A binder for this site had to deal with mixed chemistry: helices carrying positively charged arginines and polar glutamines right beside aliphatic and aromatic side chains. The problem was to cover the nonpolar surface while leaving the nearby polar groups with suitable partners.

The target was a globin domain-containing protein from Actinoallomurus, possibly one domain of a longer chain: MDAQRLKDNFAQVADHGMEVADYFYADLFQGNPGYRSLFPASMARQQKVLLEALAQIVAWVDNTEELVPYLQQLGRRHQGFGITAEHYAEVGGSLIATLRYFSGDSWSPELEKDWAAAYGVVSEVMLTAGSEG

The starting binder was a nanobody of 123 residues: QVQLVESGGGLVQAGGSLRLSCAASGATSELILVTWFRQAPGKEREFVAAVNLRGGTTTYLPSVKGRFTISRDNAKNTVYLQMSSLKPEDTAVYYCGGDTLKGGIGRPEPDYWGQGTQVTVSS

Co-folded model of the target and the binder:
């Protein structure tokens, strides 16, 4: 997993601003219509929360001393909201689809593999922290 | 708006027990999750236990699982943390936090905080 490649790609994607979160949730809800009820009628706050969390995770992707405790706290909170392994898997799919869409020609099989690996580690840390309680 | 008030803290000997209360008032029907956190001197605030107010699902920090029990009394709008087999490392200020759906999922901190209650466990 190439941390700098992930950071560079995320910086490019993040330049699109809130459109990133719009695309992500549209993709997530299209594939999972029943998930819409997990979120409030207004999505503005949730979209900001998503982008802030993604930015923080990417900023620390090569800094496990900071990243792991952050993910563990987030995972325990997700468990309290009833978030399951299946939810993480669907979110991962929509996240990668979103990154691919905004990356355009800069997307590659290598970049997709790096994002899938990073998400796999992130989601496992979060799931483990939730299930350990 | 929701207000949270903790109570039940105090000084207790190692091996002892305490029950903390988190009383909620205001727009309490909007609460979906109540979480206990603690902060020891010189450390960051850490998750202790949570209860989902709709489904009843509970989650615990591994170091307290089996010793602490989180529970709810929806009629009184109160969440309890029953602490047993207390150890000196459980010494901290305990905070309750509350989350509503409107605050968003994926935040590291709750929408609402209480002021905290001190728990001191002497050896």
């Amino acid at each position: 997993m190439d941390a700098q490649r992930l950071k560079d790609n995320f910086a490019q994607v993040a330049d699109h601003g809130m459109e990133v979160a719009d695309y992500f949730y549209a993709d997530l809800f299209q594939g999972n219509p029943g998930y819409r009820s997990l979120f409030p009628a207004s999505m503005a706050r949730q979209q900001k929360v998503l982008l802030e969390a993604l930015a923080q995770i990417v900023a620390w992707v090569d800094n496990t001393e900071e990243l792991v405790p952050y993910l563990q706290q987030l995972g325990r909170r997700h468990q309290g909201f009833g978030i399951t392994a299946e939810h993480y898997a669907e979110v991962g799919g929509s996240l990668i689809a979103t990154l691919r869409y905004f990356s355009g020609d800069s997307w590659s099989p290598e970049l997709e593999k790096d994002w899938a690996a990073a998400y796999g580690v992130v989601s496992e840390v979060m799931l483990t922290a939730g299930s350990e309680g | 708006q929701v207000q949270l008030v903790e109570s039940g803290g105090g000084l207790v000997q190692a091996g002892g027990s305490l029950r903390l209360s988190c009383a909620a008032s205001g727009a309490t029907s909007e609460l979906i999750l109540v979480t206990w956190f603690r902060q020891a001197p010189g450390k960051e605030r850490e998750f202790v236990a949570a209860v989902n107010l709709r489904g009843g699902t509970t989650t615990y920090l591994p170091s307290v699982k089996g010793r602490f029990t989180i529970s709810r009394d929806n009629a009184k709008n109160t969440v309890y943390l029953q602490m047993s087999s207390l150890k000196p490392e459980d010494t901290a200020v305990y905070y309750c936090g509350g989350d509503t759906l409107k605050g968003g999922i994926g935040r590291p901190e709750p929408d609402y905080w209480g002021q905290g209650t001190q728990v001191t466990v002497s050896s």

Residues are numbered sequentially along each chain, without an antibody numbering scheme. Every structure was predicted, and every effect comes from a computed assessment of the interface, not from measurement.

At the start, the binder's CDR3 ran past target R45, Q46, V49 and R77, while its CDR1 and CDR2 met target G80 and F81. Framework residues reached target R76 and the end of the target chain.

## Trial 1: R107->I

With R107->I in CDR3, predicted affinity fell. The arginine had lain against target V49 and hydrogen-bonded through its backbone to target R77, with its charge close to the like charges of R45 and R77. Isoleucine removed that repulsion and kept both contacts. Elsewhere, binder G106 gained a backbone hydrogen bond to target H78, but binder L101 lost touch with target F39 and P40. The branched side chain may have shifted the loop at a cost that outweighed the charge relief. The starting design remained the running best.

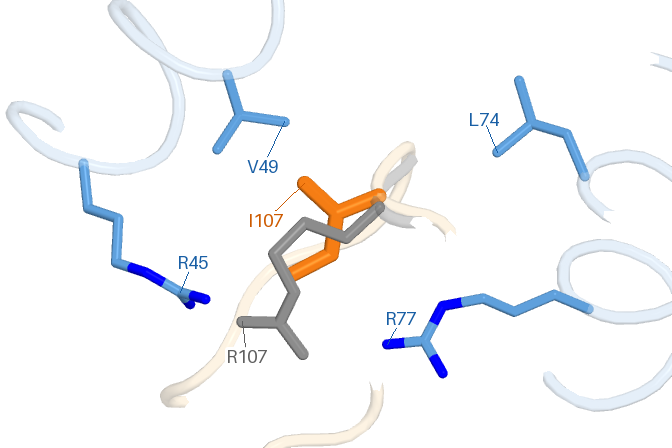
R107->I near target R45, V49, L74 and R77, with the old side chain in gray, the new one in orange and target residues in blue. Here and below, any dashes link polar atoms that lie close in one sampled model; the discussion ignores those that don't recur across predictions.

## Trial 2: D99->E

D99->E in CDR3 made predicted affinity fall sharply. The aspartate had formed a salt bridge with target R77 and rested against target F81. The variant could not be placed on the target with confidence, so its contacts were unknown. Glutamate keeps the charge but adds a methylene, which suggested that the salt bridge depended on the shorter reach of aspartate. D99 was retained.

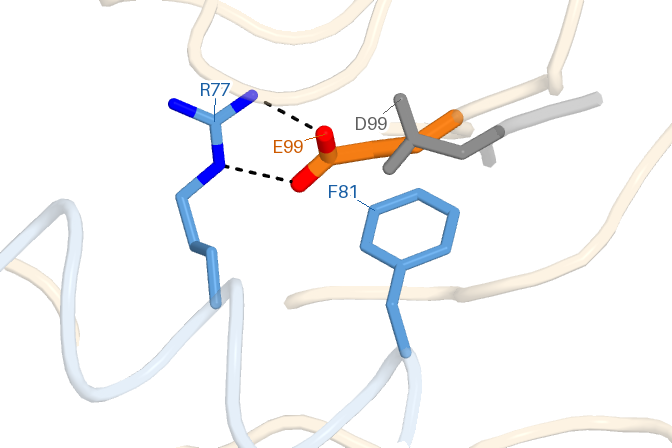
D99->E beside target R77 and F81.

## Trial 3: G106->D

Predicted affinity rose with G106->D in CDR3. Glycine had only grazed target V49, A53, L74 and H78. Aspartate hydrogen-bonded to target Q46 and H78 and fitted against V49 and L50. Binder I105 also gained a backbone hydrogen bond to H78 and binder P108 met target Y70, although binder Y60 lost its backbone hydrogen bond to target G133. A short carboxylate probably suited this spot because it filled empty space and found polar partners there. This design became the running best.

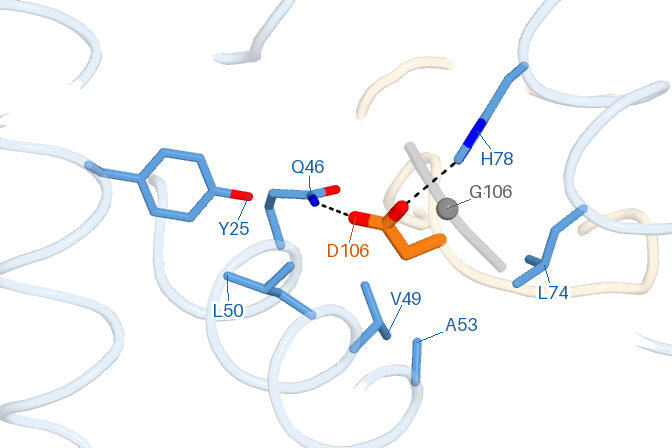
G106->D among target Y25, Q46, V49, L50, A53, L74 and H78.

## Trial 4: P108->L

The CDR3 mutation P108->L raised predicted affinity. Proline had contacted target Y70 and Q73, and leucine kept both while extending to L74. The added hydrophobic burial apparently outweighed the loss of a backbone hydrogen bond from binder E109 to target R77. L108 joined D106 in the running best.

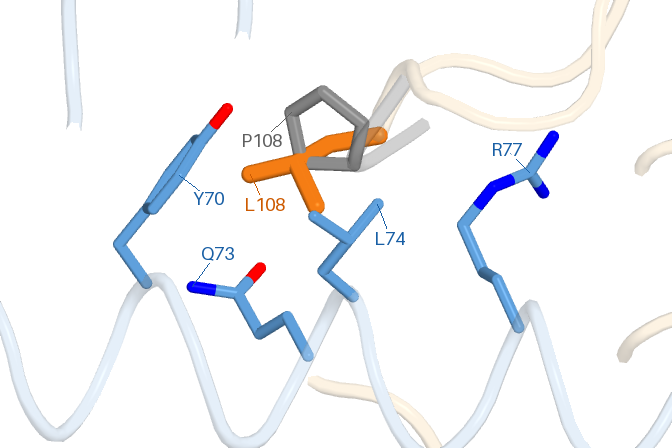
P108->L beside target Y70, Q73, L74 and R77.

## Trial 5: L108->I

L108->I left predicted affinity about level. Isoleucine covered the same target residues as leucine, Y70, Q73 and L74. Binder T59 lost a hydrogen bond to target Q79 and binder I105 lost side-chain contact with target H78, without evident cost. The patch seemed to accept either branching pattern at this size, and the running best kept leucine.

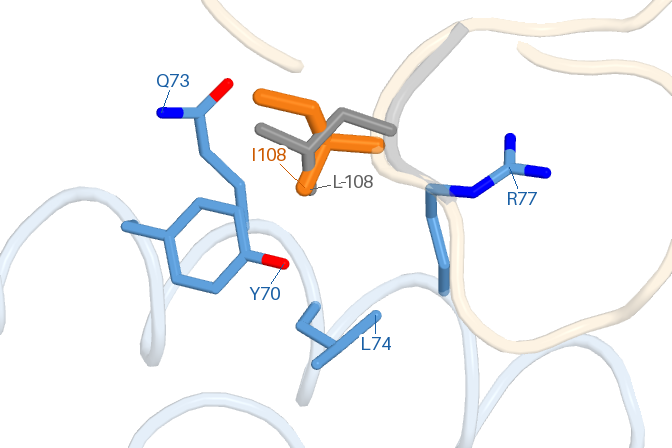
L108->I beside target Y70, Q73, L74 and R77.

## Trial 6: G103->I

Predicted affinity fell steeply on making G103->I in CDR3. The glycine had hydrogen-bonded through its backbone to target R45, and the variant gave no reliable binding arrangement to compare with it. Glycine takes little room and permits backbone angles that a beta-branched residue resists, so crowding or a distorted loop could have been responsible. The mutation was dropped.

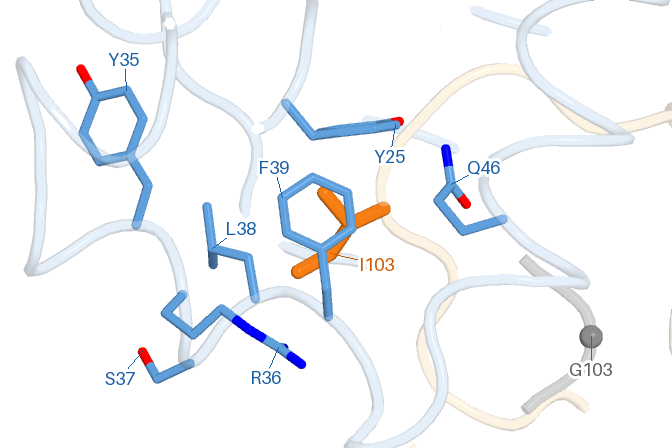
G103->I laid onto the earlier design's pose, with target Y25, Y35, R36, S37, L38, F39 and Q46.

## Trial 7: R107->S

When R107->S was made, predicted affinity rose. Serine preserved the contact with target V49 and the backbone hydrogen bond to target R77, while removing the positive charge near target R45. Charge relief could not be the whole explanation, since isoleucine had also removed the charge and fared worse. A small, polar side chain may have eased the repulsion without disturbing the loop, though the two replacements were tried with different neighbors at 106 and 108. S107 was carried forward with D106 and L108.

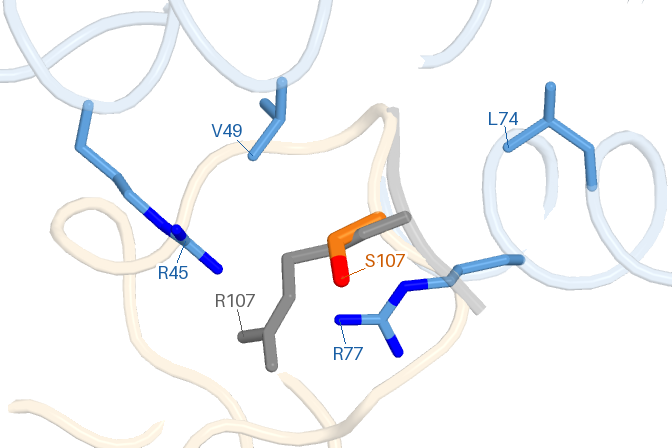
R107->S near target R45, V49, L74 and R77.

## Trial 8: L33->R

L33->R in CDR1 brought a large fall in predicted affinity. Leucine had covered target G80 and F81, whereas arginine turned toward target R76, lying against it and hydrogen-bonding to its backbone. Binder D99 lost contact with target F81, as did binder T59 with target Q79. New contacts appeared, from binder T57 to target Q79, L101 to F81 and G104 to R77, but did not compensate. The likely cost was giving up a nonpolar fit around F81 while bringing positive charge toward the target's arginines. Leucine stayed.

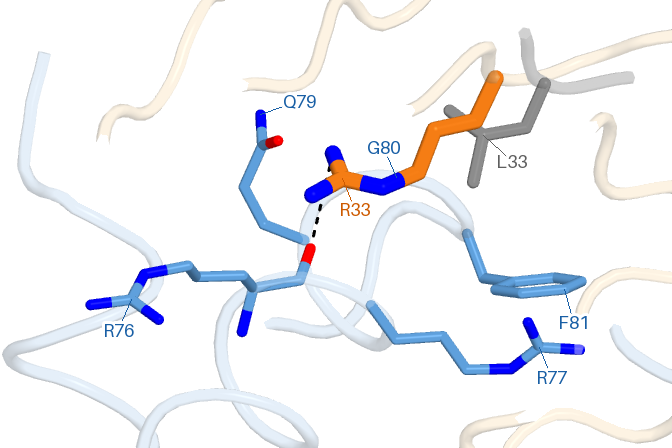
L33->R near target R76, R77, Q79, G80 and F81.

## Trial 9: R54->K

Predicted affinity was essentially unchanged by R54->K in CDR2. Neither side chain made a lasting contact with the target, and both carry a positive charge, so the exchange had little to act on. The running best kept R54.

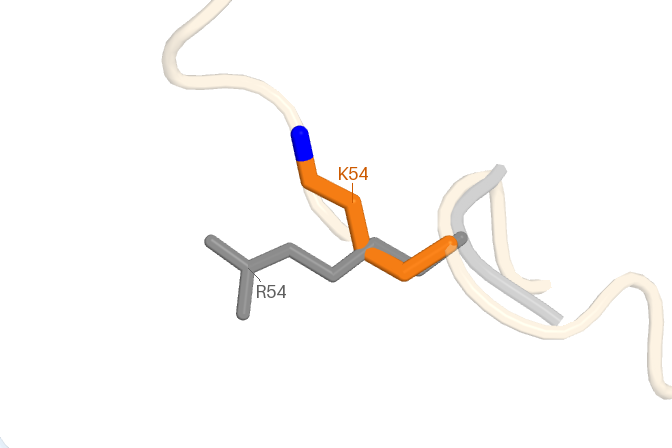
R54->K, with no target residue close enough to be drawn.

## Trial 10: L101->E

L101->E in CDR3 lowered predicted affinity. Leucine had rested against target L38, while glutamate only brushed target P40. Binder G103 lost its backbone hydrogen bond to target R45, and binder G104 gained one to target R77. The carboxylate found no salt bridge and was presumably a poor substitute in a leucine-to-leucine contact. It was not kept.

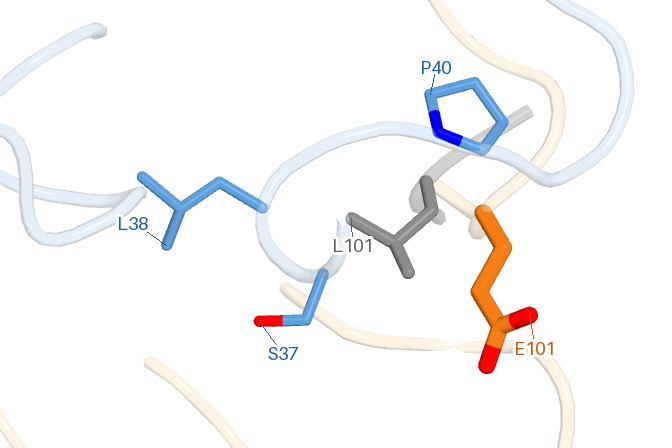
L101->E near target S37, L38 and P40.

## Trial 11: K102->R

After K102->R in CDR3, predicted affinity held about steady. Lysine and arginine both made only glancing contact with target P40 and R45. The charge was the same and the guanidinium group found no new partner, consistent with a position at the rim of the interface. K102 remained.

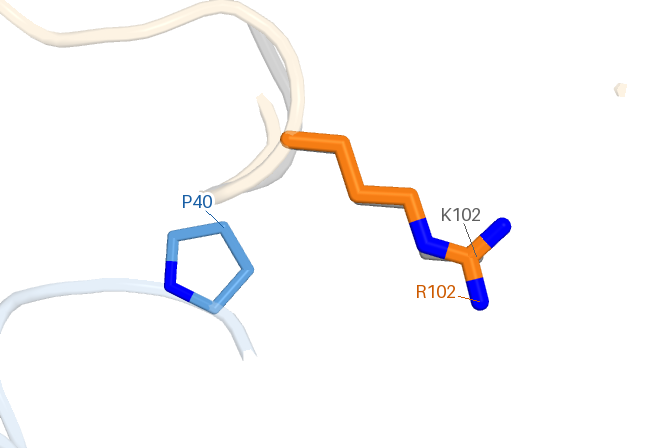
K102->R near target P40.

## Trial 12: G55->E

G55->E in CDR2 made no appreciable difference to predicted affinity. The glycine had no persistent target contact, and glutamate acquired none. The added bulk and charge probably stayed in solvent, and the running best was unchanged.

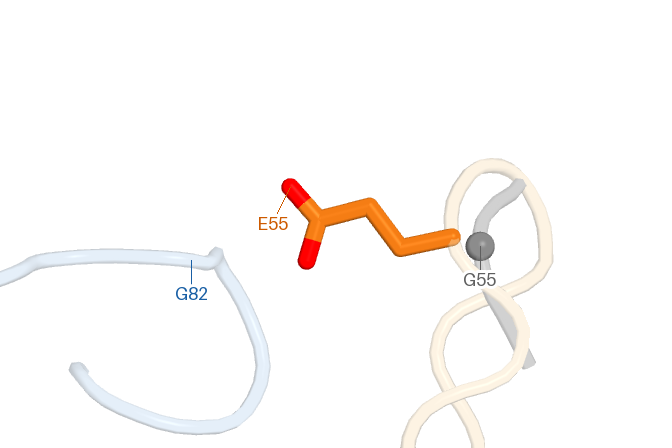
G55->E near target G82.

## Trial 13: L108->W

With L108->W, predicted affinity fell substantially. Tryptophan still met target Y70 and Q73 but lost the contact that leucine had made with L74. Binder G104 and I105 gained backbone hydrogen bonds to target R77, suggesting that the loop had shifted. Proline had also missed L74, whereas leucine and isoleucine reached it, so a medium aliphatic side chain appeared to fit best and the rigid indole was probably too large. L108 was retained.

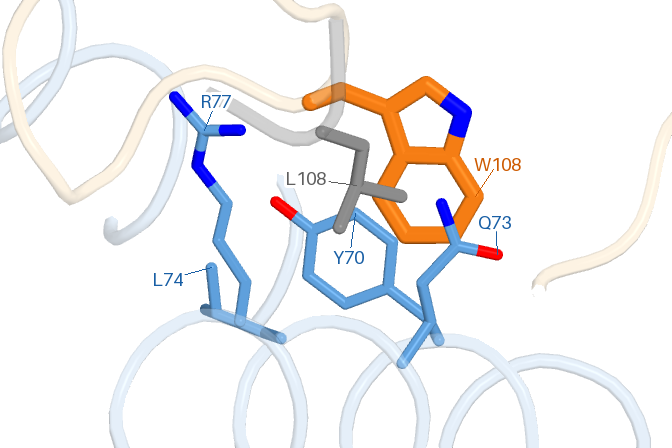
L108->W beside target Y70, Q73, L74 and R77.

## Trial 14: D106->Y

A large fall in predicted affinity followed D106->Y. Tyrosine lay against target V49, L50 and H78 but made neither of the aspartate's hydrogen bonds, to Q46 and H78. Binder T59 also lost contact with target Q79. Filling the space was evidently insufficient, and the polar pairing probably mattered. The running best kept aspartate.

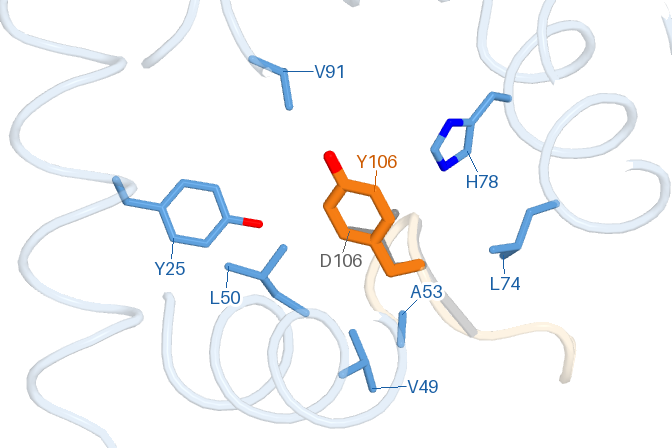
D106->Y among target Y25, V49, L50, A53, L74, H78 and V91.

## Trial 15: D106->G

The reversion D106->G caused predicted affinity to fall heavily. The hydrogen bonds to target Q46 and H78 and the close fit against V49 and L50 gave way to faint contact with V49, A53, L74 and H78. Binder I105 lost its backbone hydrogen bond to H78 as well. This mirrored trial 3 and indicated that aspartate still mattered with S107 and L108 present, so it stayed.

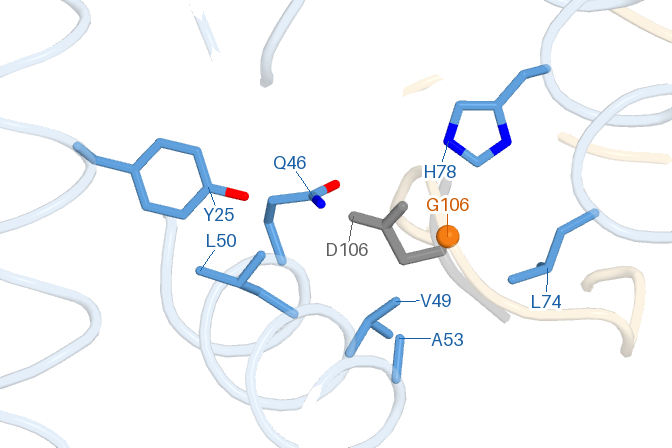
D106->G among target Y25, Q46, V49, L50, A53, L74 and H78.

## The resulting design

The best design overall carried G106->D, R107->S and P108->L. Its predicted affinity was far above that of the start, and its interface was modelled with confidence.

Its sequence was: QVQLVESGGGLVQAGGSLRLSCAASGATSELILVTWFRQAPGKEREFVAAVNLRGGTTTYLPSVKGRFTISRDNAKNTVYLQMSSLKPEDTAVYYCGGDTLKGGIDSLEPDYWGQGTQVTVSS

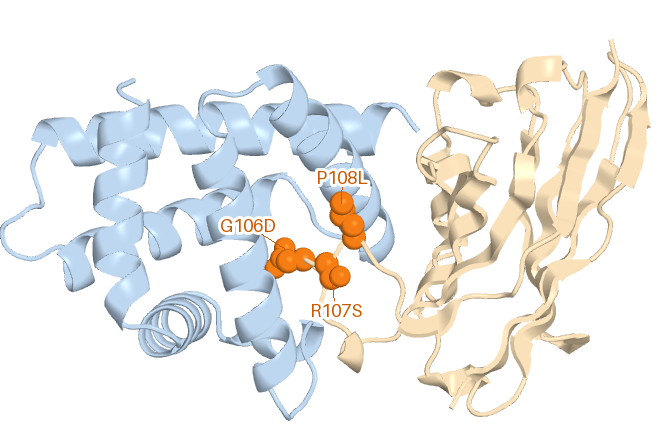
The final complex, with the target in pale blue, the binder in pale orange and the side chains that differ from the start as orange spheres.

## What this target wants from a binder

The predictions favored a CDR3 matched closely to the site in size and polarity. That meant aspartate at 106 to pair with target Q46 and H78, a small polar residue such as serine at 107 near target R45 and V49, and leucine or isoleucine at 108 against target Y70, Q73 and L74. They also favored keeping binder D99 for its salt bridge to target R77, G103 for its backbone contact with target R45, and leucines at 33 and 101 against target F81 and L38, respectively. Binder I32 and I105 also covered F81 but were never varied. The mutations tried at 54, 55 and 102 mattered little.

The models disfavored charged replacements for the leucines at 33 and 101, a longer acid at 99, isoleucine at 103 or 107, large aromatics at 106 or 108, and glycine at 106.